A minibinder against a bacterial PqqD family protein

The site on this bacterial PqqD family protein poses a mixed chemical problem. Its strands expose backbone groups that can form hydrogen bonds, while nonpolar side chains lie among acidic and basic ones across strands, loops and helices. A binder has to cover the greasy surface without leaving buried polar groups unpaired.

The target sequence is: MQLTDTTTIPPQVMTRTVGNEMVILDLASGTYFGLDPVGARIWALMGEGRTLAEICDQMLEEYEVTREALEADALRLAGELEAQGLIRVRSDS

The starting minibinder, 87 residues long, is: DKINIEGYKDNLSNFNPKKSSEREEKIIIALGELLVEAAKQEELADIYEQILKFFKKLKKIAEKKSSSLYLVFEKLEEQLDDYLKKQ

Predicted complex (target, then binder):
Amino acid sequence: MQLTDTTTIPPQVMTRTVGNEMVILDLASGTYFGLDPVGARIWALMGEGRTLAEICDQMLEEYEVTREALEADALRLAGELEAQGLIRVRSDS
Amino acid sequence: DKINIEGYKDNLSNFNPKKSSEREEKIIIALGELLVEAAKQEELADIYEQILKFFKKLKKIAEKKSSSLYLVFEKLEEQLDDYLKKQ
């Protein structure tokens, strides 16, 4: 997982906002996951086809955080989502 | 400032129907709504039977938790049945 990567969401992965959080349902396994509001924002920006670096650029305008902390958290979340099969990485952008 | 990225994981077959909270009930409703939505998508036709199995399991869990969830899942099931009749 690199900051220059974009991601796609597999068709069996469905999402729904619940309060300020998001629920992700993986229909292949019947497993569900939750994201807090910050994670949900990263997910929404991934769905727009932005690289992780571009997502961080946008979120630095929205949150009081260092770039280093944001990039580390975005890479960690994206890696966890990929490991669970909830996103797929595209390195050709 | 700390970014709090939390995830949780659970499996529909492992869902504990005796544990109840307002947050848990909202998640159950959201999952039911997603399953009905998924049953309508052509690109998911190859797993349609699995989607129906998940919905029926979740409906049983919801009915045991409260009468309000029972009513919600009765309506969700009606939406699914109405869609299937128009196929």

All structures and binding effects described here come from prediction, not measurement. Each variant makes replacements in the template, meaning the best binder so far. Target residues are labelled as such, and all others belong to the binder.

Variant 1 changes D to S at position 1 and N to K at position 4, in the opening loop. D1 grazes target E64, and N4 grazes target D36. The binder is now predicted to bind more readily, and this becomes the template. S1 stays near target E64, and K4 lies lightly against target D36 and D73. Less negative charge beside these acids plausibly helps, though neither replacement is tested alone.

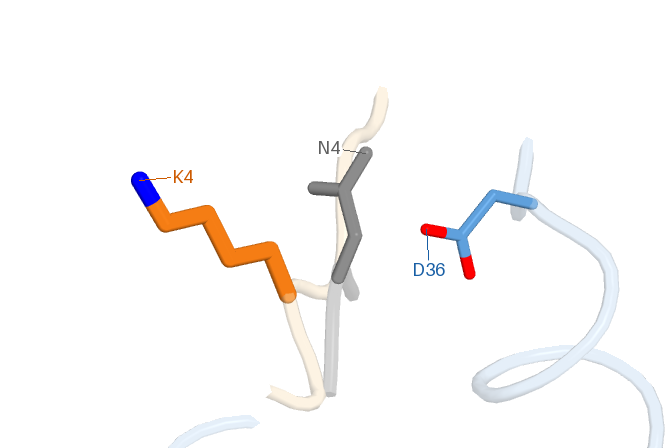
N to K at position 4 beside target D36, with the old side chain gray, the new one orange and target residues blue. Each close-up shows one of several predicted models, with close polar atoms joined by dashes; some don't hold up in repeat predictions, and the text doesn't count them.

Variant 2 changes K to M at position 2 and I to F at position 3. K2 has no lasting partner, while I3 rests on target V38, V65 and D73. In predicted binding, the pair is neither a gain nor a loss, and the template stays. F3 additionally reaches target Y63 and L70, but the wider contact brings no evident benefit.

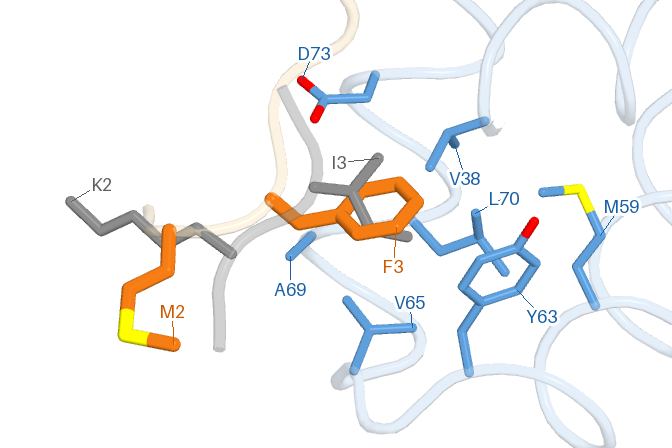
I to F at position 3 and K to M at position 2, with target V38, Y63, V65, L70 and D73.

Variant 3 changes L to S at position 34 and I to M at position 47. L34, in the first helix, covers target M14, T15, R16 and L25, and loop residue I47 meets target L27. The modelled variant behaves like the template and is set aside. S34 only brushes its patch, while M47 touches target L27 and A28, so a gain may be offsetting a loss.

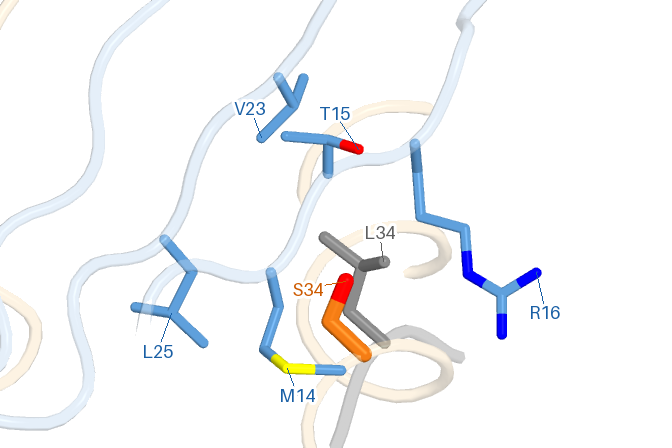
L to S at position 34, with target M14, T15, R16 and L25.

Variant 4 changes E to Q at position 33 and I to T at position 47. E33, in the first helix, forms a salt bridge with target R16, and I47 leans on target L27. Predicted affinity turns out lower. Q33 offers a hydrogen bond in place of the charge pair, and the smaller, polar T47 leaves the target. Either loss could be responsible.

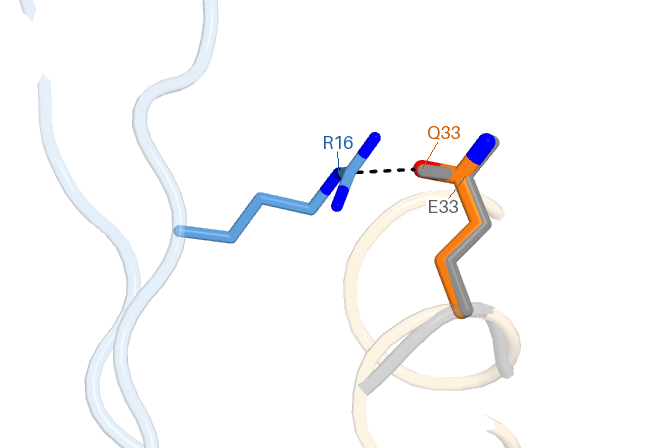
E to Q at position 33, with target R16.

Variant 5 changes I to M at position 3 and D to E at position 10. I3 touches target V38, V65 and D73, and strand residue D10 pairs its backbone with target Y32. The binder is expected to bind as before, so the template stands. M3 trades target V65 for target L70. E10 keeps the pairing, as suits a bond made by the main chain.

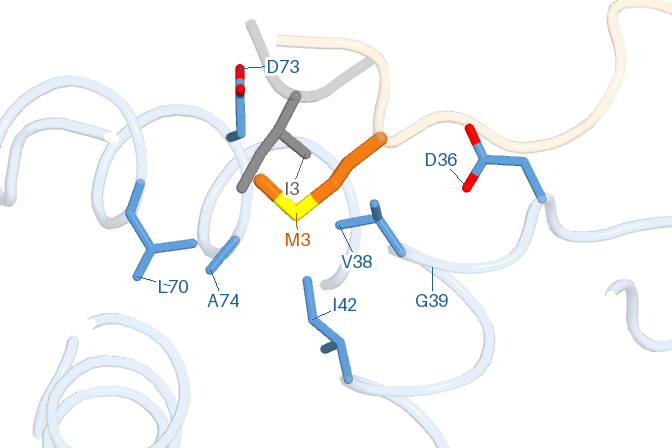
I to M at position 3 near target V38, L70 and D73, with the old binder laid onto the new pose.

Variant 6 changes I to V at position 5, E to K at position 6, Y to F at position 8 and E to D at position 37. I5 meets target D73 and L77, E6 bonds to target D36, Y8 lies along target Y32 to G34, and E37 touches target M14. In computed binding, this is a step backward. The replacements at 5, 6 and 8 keep their partners, but D37 loses target M14. Its shorter side chain is a possible cause.

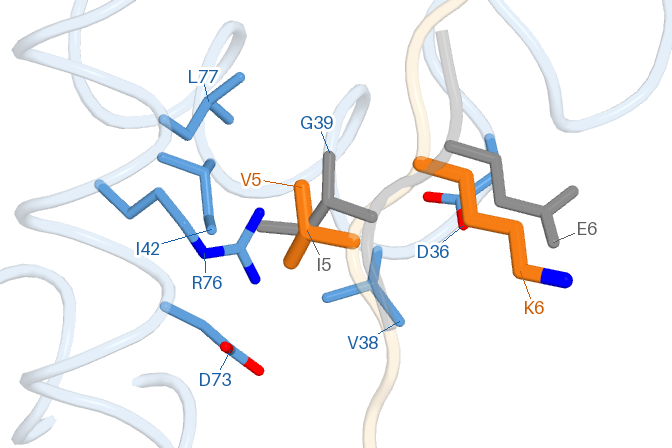
I to V at position 5 and E to K at position 6, with target D36, V38, D73 and L77.

Variant 7 changes Y to R at position 8 and I to V at position 47. Y8 covers target Y32, F33 and G34, and I47 contacts target L27. The model shows a severely compromised binder. R8 keeps its backbone bond to target G34 without the packing, V47 disengages, and E6 loses its bonds to target D36. These losses probably add up.

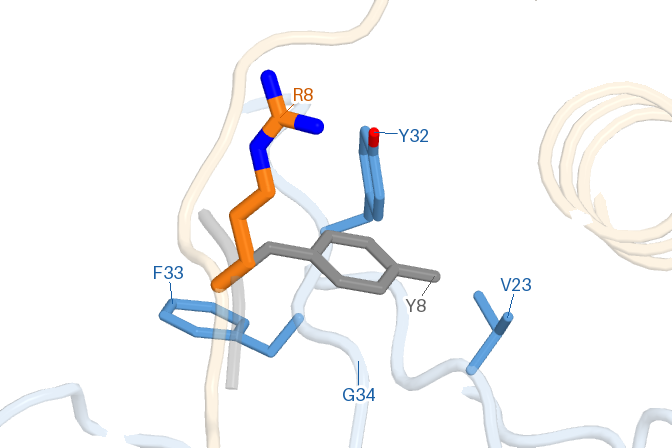
Y to R at position 8, with target Y32, F33 and G34.

Variant 8 changes Y to E at position 8 and K to D at position 9. Y8 pairs with target G34, while its strand neighbour K9 touches target T31 and F33 and hydrogen-bonds to target Q84. Predicted affinity turns out about unchanged, and the template is kept. The binder shifts, and neither new residue holds a contact. The contacts do not explain this tolerance, which cautions against calling Y8 indispensable.

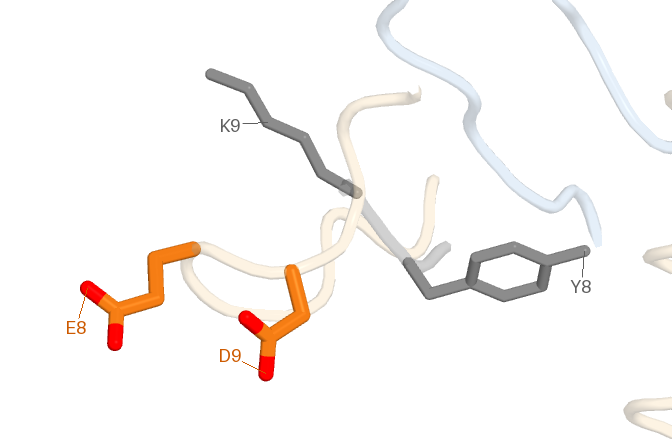
Y to E at position 8 and K to D at position 9, with the old binder laid onto the new pose and no target residue close enough to draw.

Variant 9 changes L to Y at position 34 and E to D at position 37. L34 sits over target M14, T15, R16 and L25, and E37 also meets target M14. The binder is now predicted to bind far less readily. No reliable arrangement of the complex emerges. Tyrosine may be too bulky here, although D37 could share the blame.

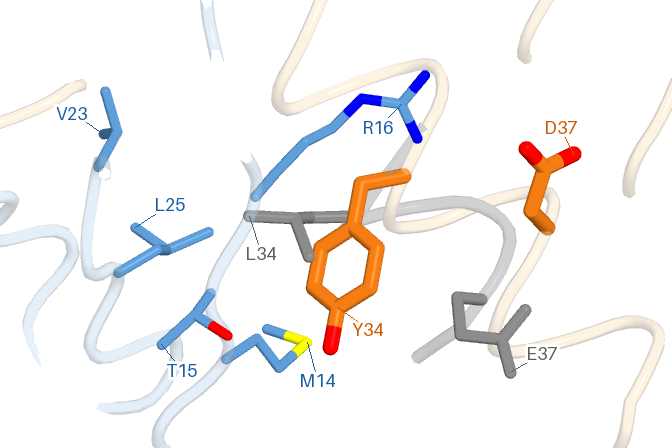
L to Y at position 34 and E to D at position 37, with target M14, T15, R16 and L25.

Variant 10 changes K to R at position 9, E to D at position 37, E to D at position 43 and L to M at position 44. K9 engages target T31, F33 and Q84, and E37 target M14. Between the helices, E43 skims target P11 and L44 covers target P11 and Q12. In predicted binding, this is a large step backward. R9 and D43 lack steady partners, M44 only brushes target M14, and D37 forms a salt bridge with target R16. That bridge apparently cannot repay the lost packing.

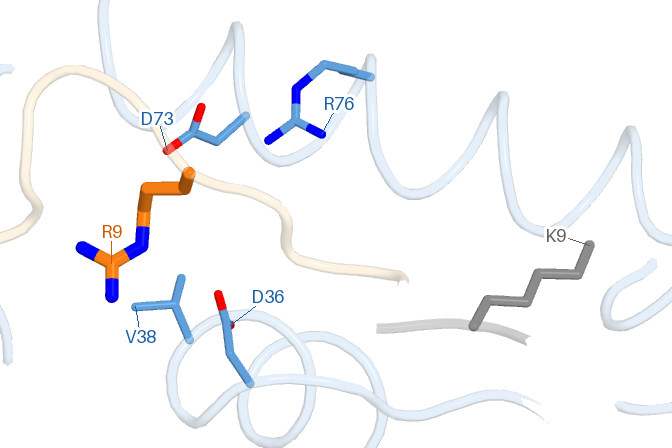
K to R at position 9 with target D36, V38, D73 and R76, the old binder laid onto the new pose.

Variant 11 changes L to M at position 12, L to I at position 31, L to W at position 35 and I to V at position 51. The leucines converge on target L25, L12 also pairs with the backbone of target G30, and I51 touches target L27. The modelled variant behaves as a much weaker binder. W35 spreads over target L25, L27 and G30, while M12 and I31 leave target L25 and V51 disengages. Backbone bonds to target G30 and G34 disappear, perhaps because the large ring crowds its neighbours.

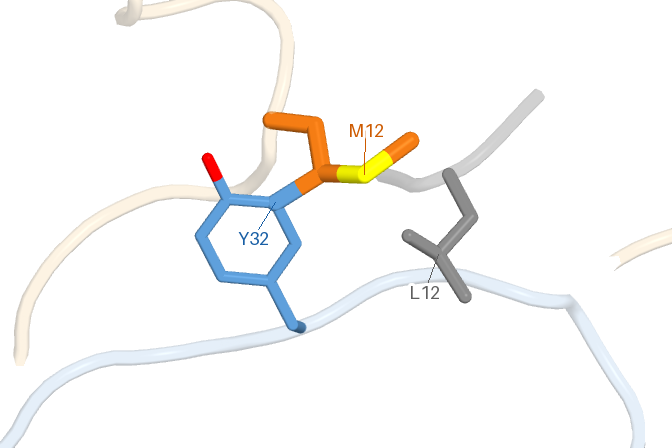
L to M at position 12 beside target Y32, with the old binder laid onto the new pose.

Variant 12 changes L to E at position 34 and L to F at position 35. Both leucines touch target L25, and L34 also spans target M14 to R16. Computed affinity turns out far lower, and the binder cannot be placed with confidence. Burying a carboxylate against nonpolar groups is a likely cost, and added bulk at position 35 may be another.

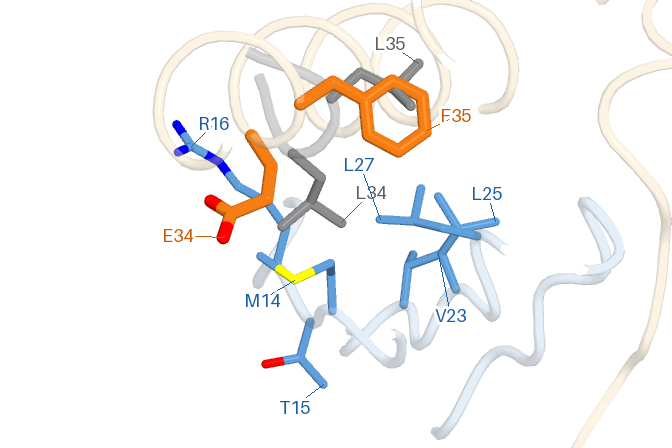
L to E at position 34 and L to F at position 35, with target M14, R16, L25 and L27.

Variant 13 changes F to H at position 15, L to I at position 34, L to V at position 35 and E to H at position 43. Loop residue F15 rests on target Y32, the leucines share target L25, and E43 grazes target P11. The binder is expected to bind as before, and the template remains. I34 preserves leucine's contacts, and H43 bonds to the backbone of target P11. This may balance a detached H15, a looser V35 and lost bonds to target G34 and D36.

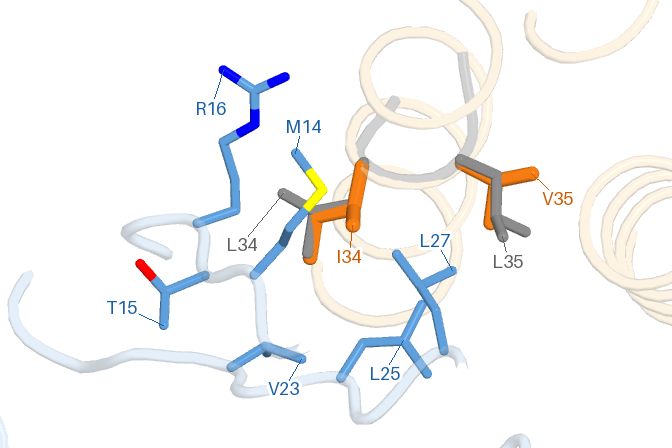
L to I at position 34 and L to V at position 35, with target M14, T15, R16 and L25.

Variant 14 changes K to M at position 2, I to F at position 3, E to R at position 6 and L to I at position 34. K2 is unengaged, I3 meets target V38, V65 and D73, the E6 backbone bonds to target D36, and L34 covers the patch around target M14. In predicted binding, this is an improvement, and it becomes the template. F3 adds target A69 and L70, R6 keeps the bonds and settles against target D36, I34 holds its patch, and M2 stays free. Reversing the charge beside an acid may help. The other replacements each appeared in neutral variants, but R6 is not isolated, and lysine there did not rescue variant 6.

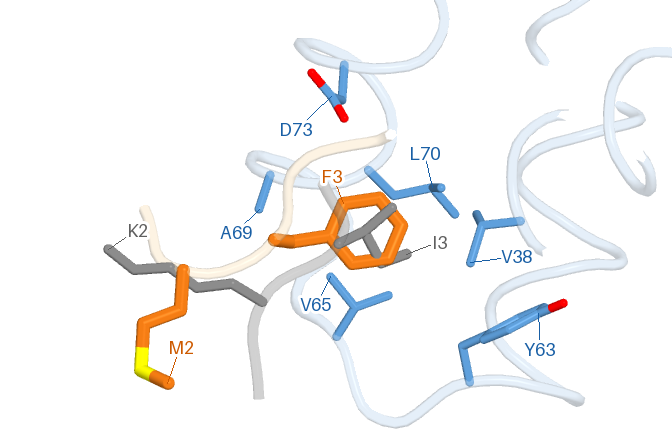
I to F at position 3 and K to M at position 2, with target V38, V65, A69, L70 and D73.

Variant 15 changes Y to F at position 8, F to Y at position 15, L to E at position 31 and I to V at position 34. Y8, F15 and L31 all touch target Y32, L31 also covers target V23 and L25, and I34 spans target M14 to R16 and L25. The model shows a greatly weakened binder with no dependable placement. The charge at position 31, facing nonpolar surface, is the likeliest cause, since the other replacements are chemically mild.

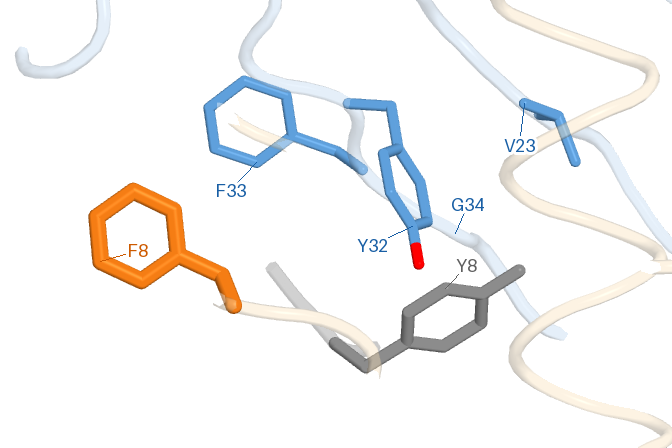
Y to F at position 8 near target Y32, F33 and G34, with the variant laid onto the earlier design's pose.

Variant 16 changes K to M at position 9 and F to H at position 15. K9 touches target T31 and F33 and bonds to target Q84, while F15 meets target Y32. Predicted affinity turns out lower. The binder shifts, M9 lies against target F33, L35, E80 and L81, and H15 detaches. The lost contacts may matter, though variants 8 and 13 tolerate similar losses separately.

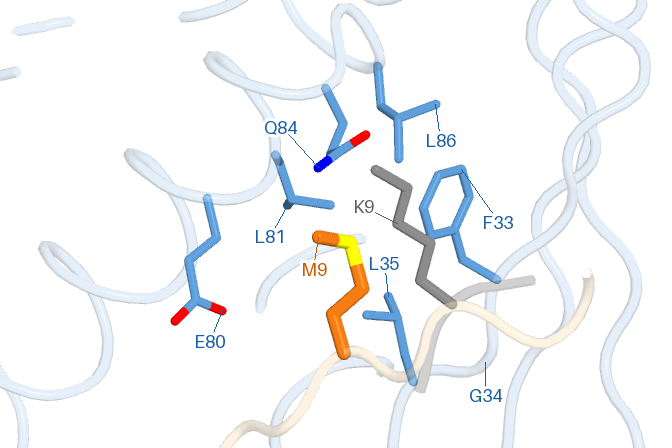
K to M at position 9 near target F33, L35, E80, L81 and Q84, with the old binder laid onto the new pose.

Variant 17 changes A to E at position 38 and F to Y at position 54. A38, in the first helix, meets target L27, and F54, in the second, covers target S29 and G30. The binder is now predicted to bind much less readily. Y54 gains hydrogen bonds to the backbone of target L27 and G30, but E38 takes over target M14 from E37, and L44 leaves target P11 and Q12. A larger, charged residue at 38 may disturb the nearby packing.

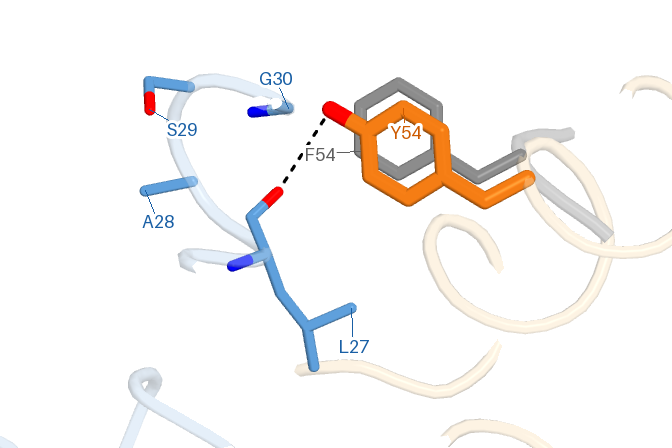
F to Y at position 54, with target L27, A28, S29 and G30.

Variant 18 changes R to D at position 6 and F to I at position 54. R6 lies against target D36 and bonds to it, while F54 covers target S29 and G30. In computed binding, this is a step backward. D6 retains only the backbone pairing, and I54 moves to target L27. Repulsion between the aspartates would fit variant 14, but losing the ring may also count.

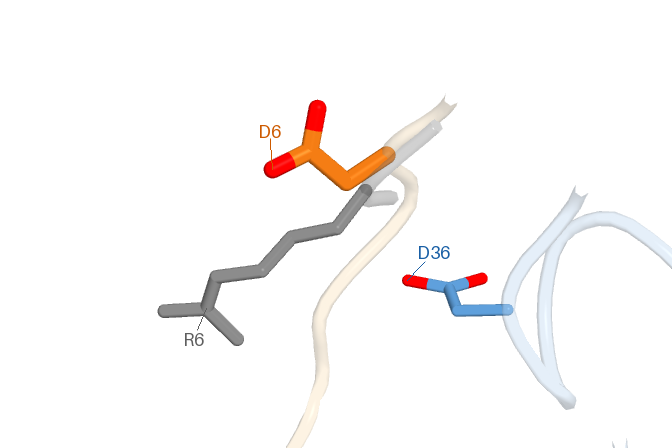
R to D at position 6, with target D36.

The best design is variant 14, which carries S1, M2, F3, K4, R6 and I34. It has a confidently modelled interface and is predicted to bind far better than the start.

Its sequence is: SMFKIRGYKDNLSNFNPKKSSEREEKIIIALGEILVEAAKQEELADIYEQILKFFKKLKKIAEKKSSSLYLVFEKLEEQLDDYLKKQ

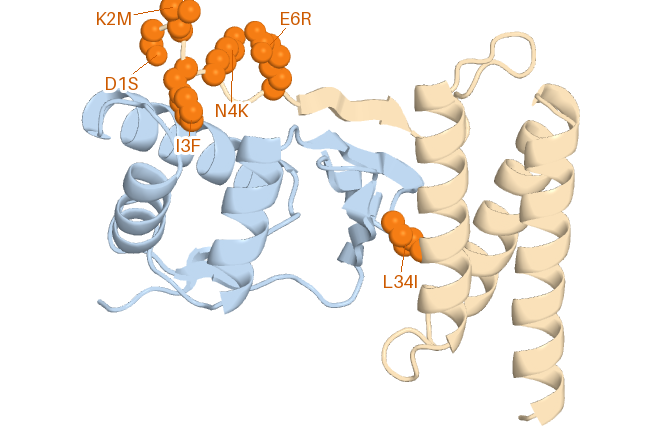
The whole final complex, with the target pale blue, the binder pale orange and side chains that differ from the start as orange spheres.

The predictions favor a binder whose backbone at positions 6, 8, 10 and 12 pairs with target D36, G34, Y32 and G30. Y8 and K9 suit this stretch, although one shifted arrangement does as well without them. The opening loop fares best with positive residues at 4 and 6 near the target's acids, and position 3 accepts isoleucine, methionine or phenylalanine against target V38.

Along the first helix, they favor medium aliphatic side chains at 31, 34 and 35 over target M14, V23 and L25, though serine at 34 is tolerated alongside M47. They also favor keeping glutamate at 33 for target R16 and at 37 for target M14, alanine at 38, leucine at 44, a sizeable nonpolar residue at 47 and phenylalanine at 54. Because replacements always come in groups, the warnings are inferences: avoid acids at 6, 31, 34 and 38, large rings at 34 and 35, and shorter side chains at 37 and 47.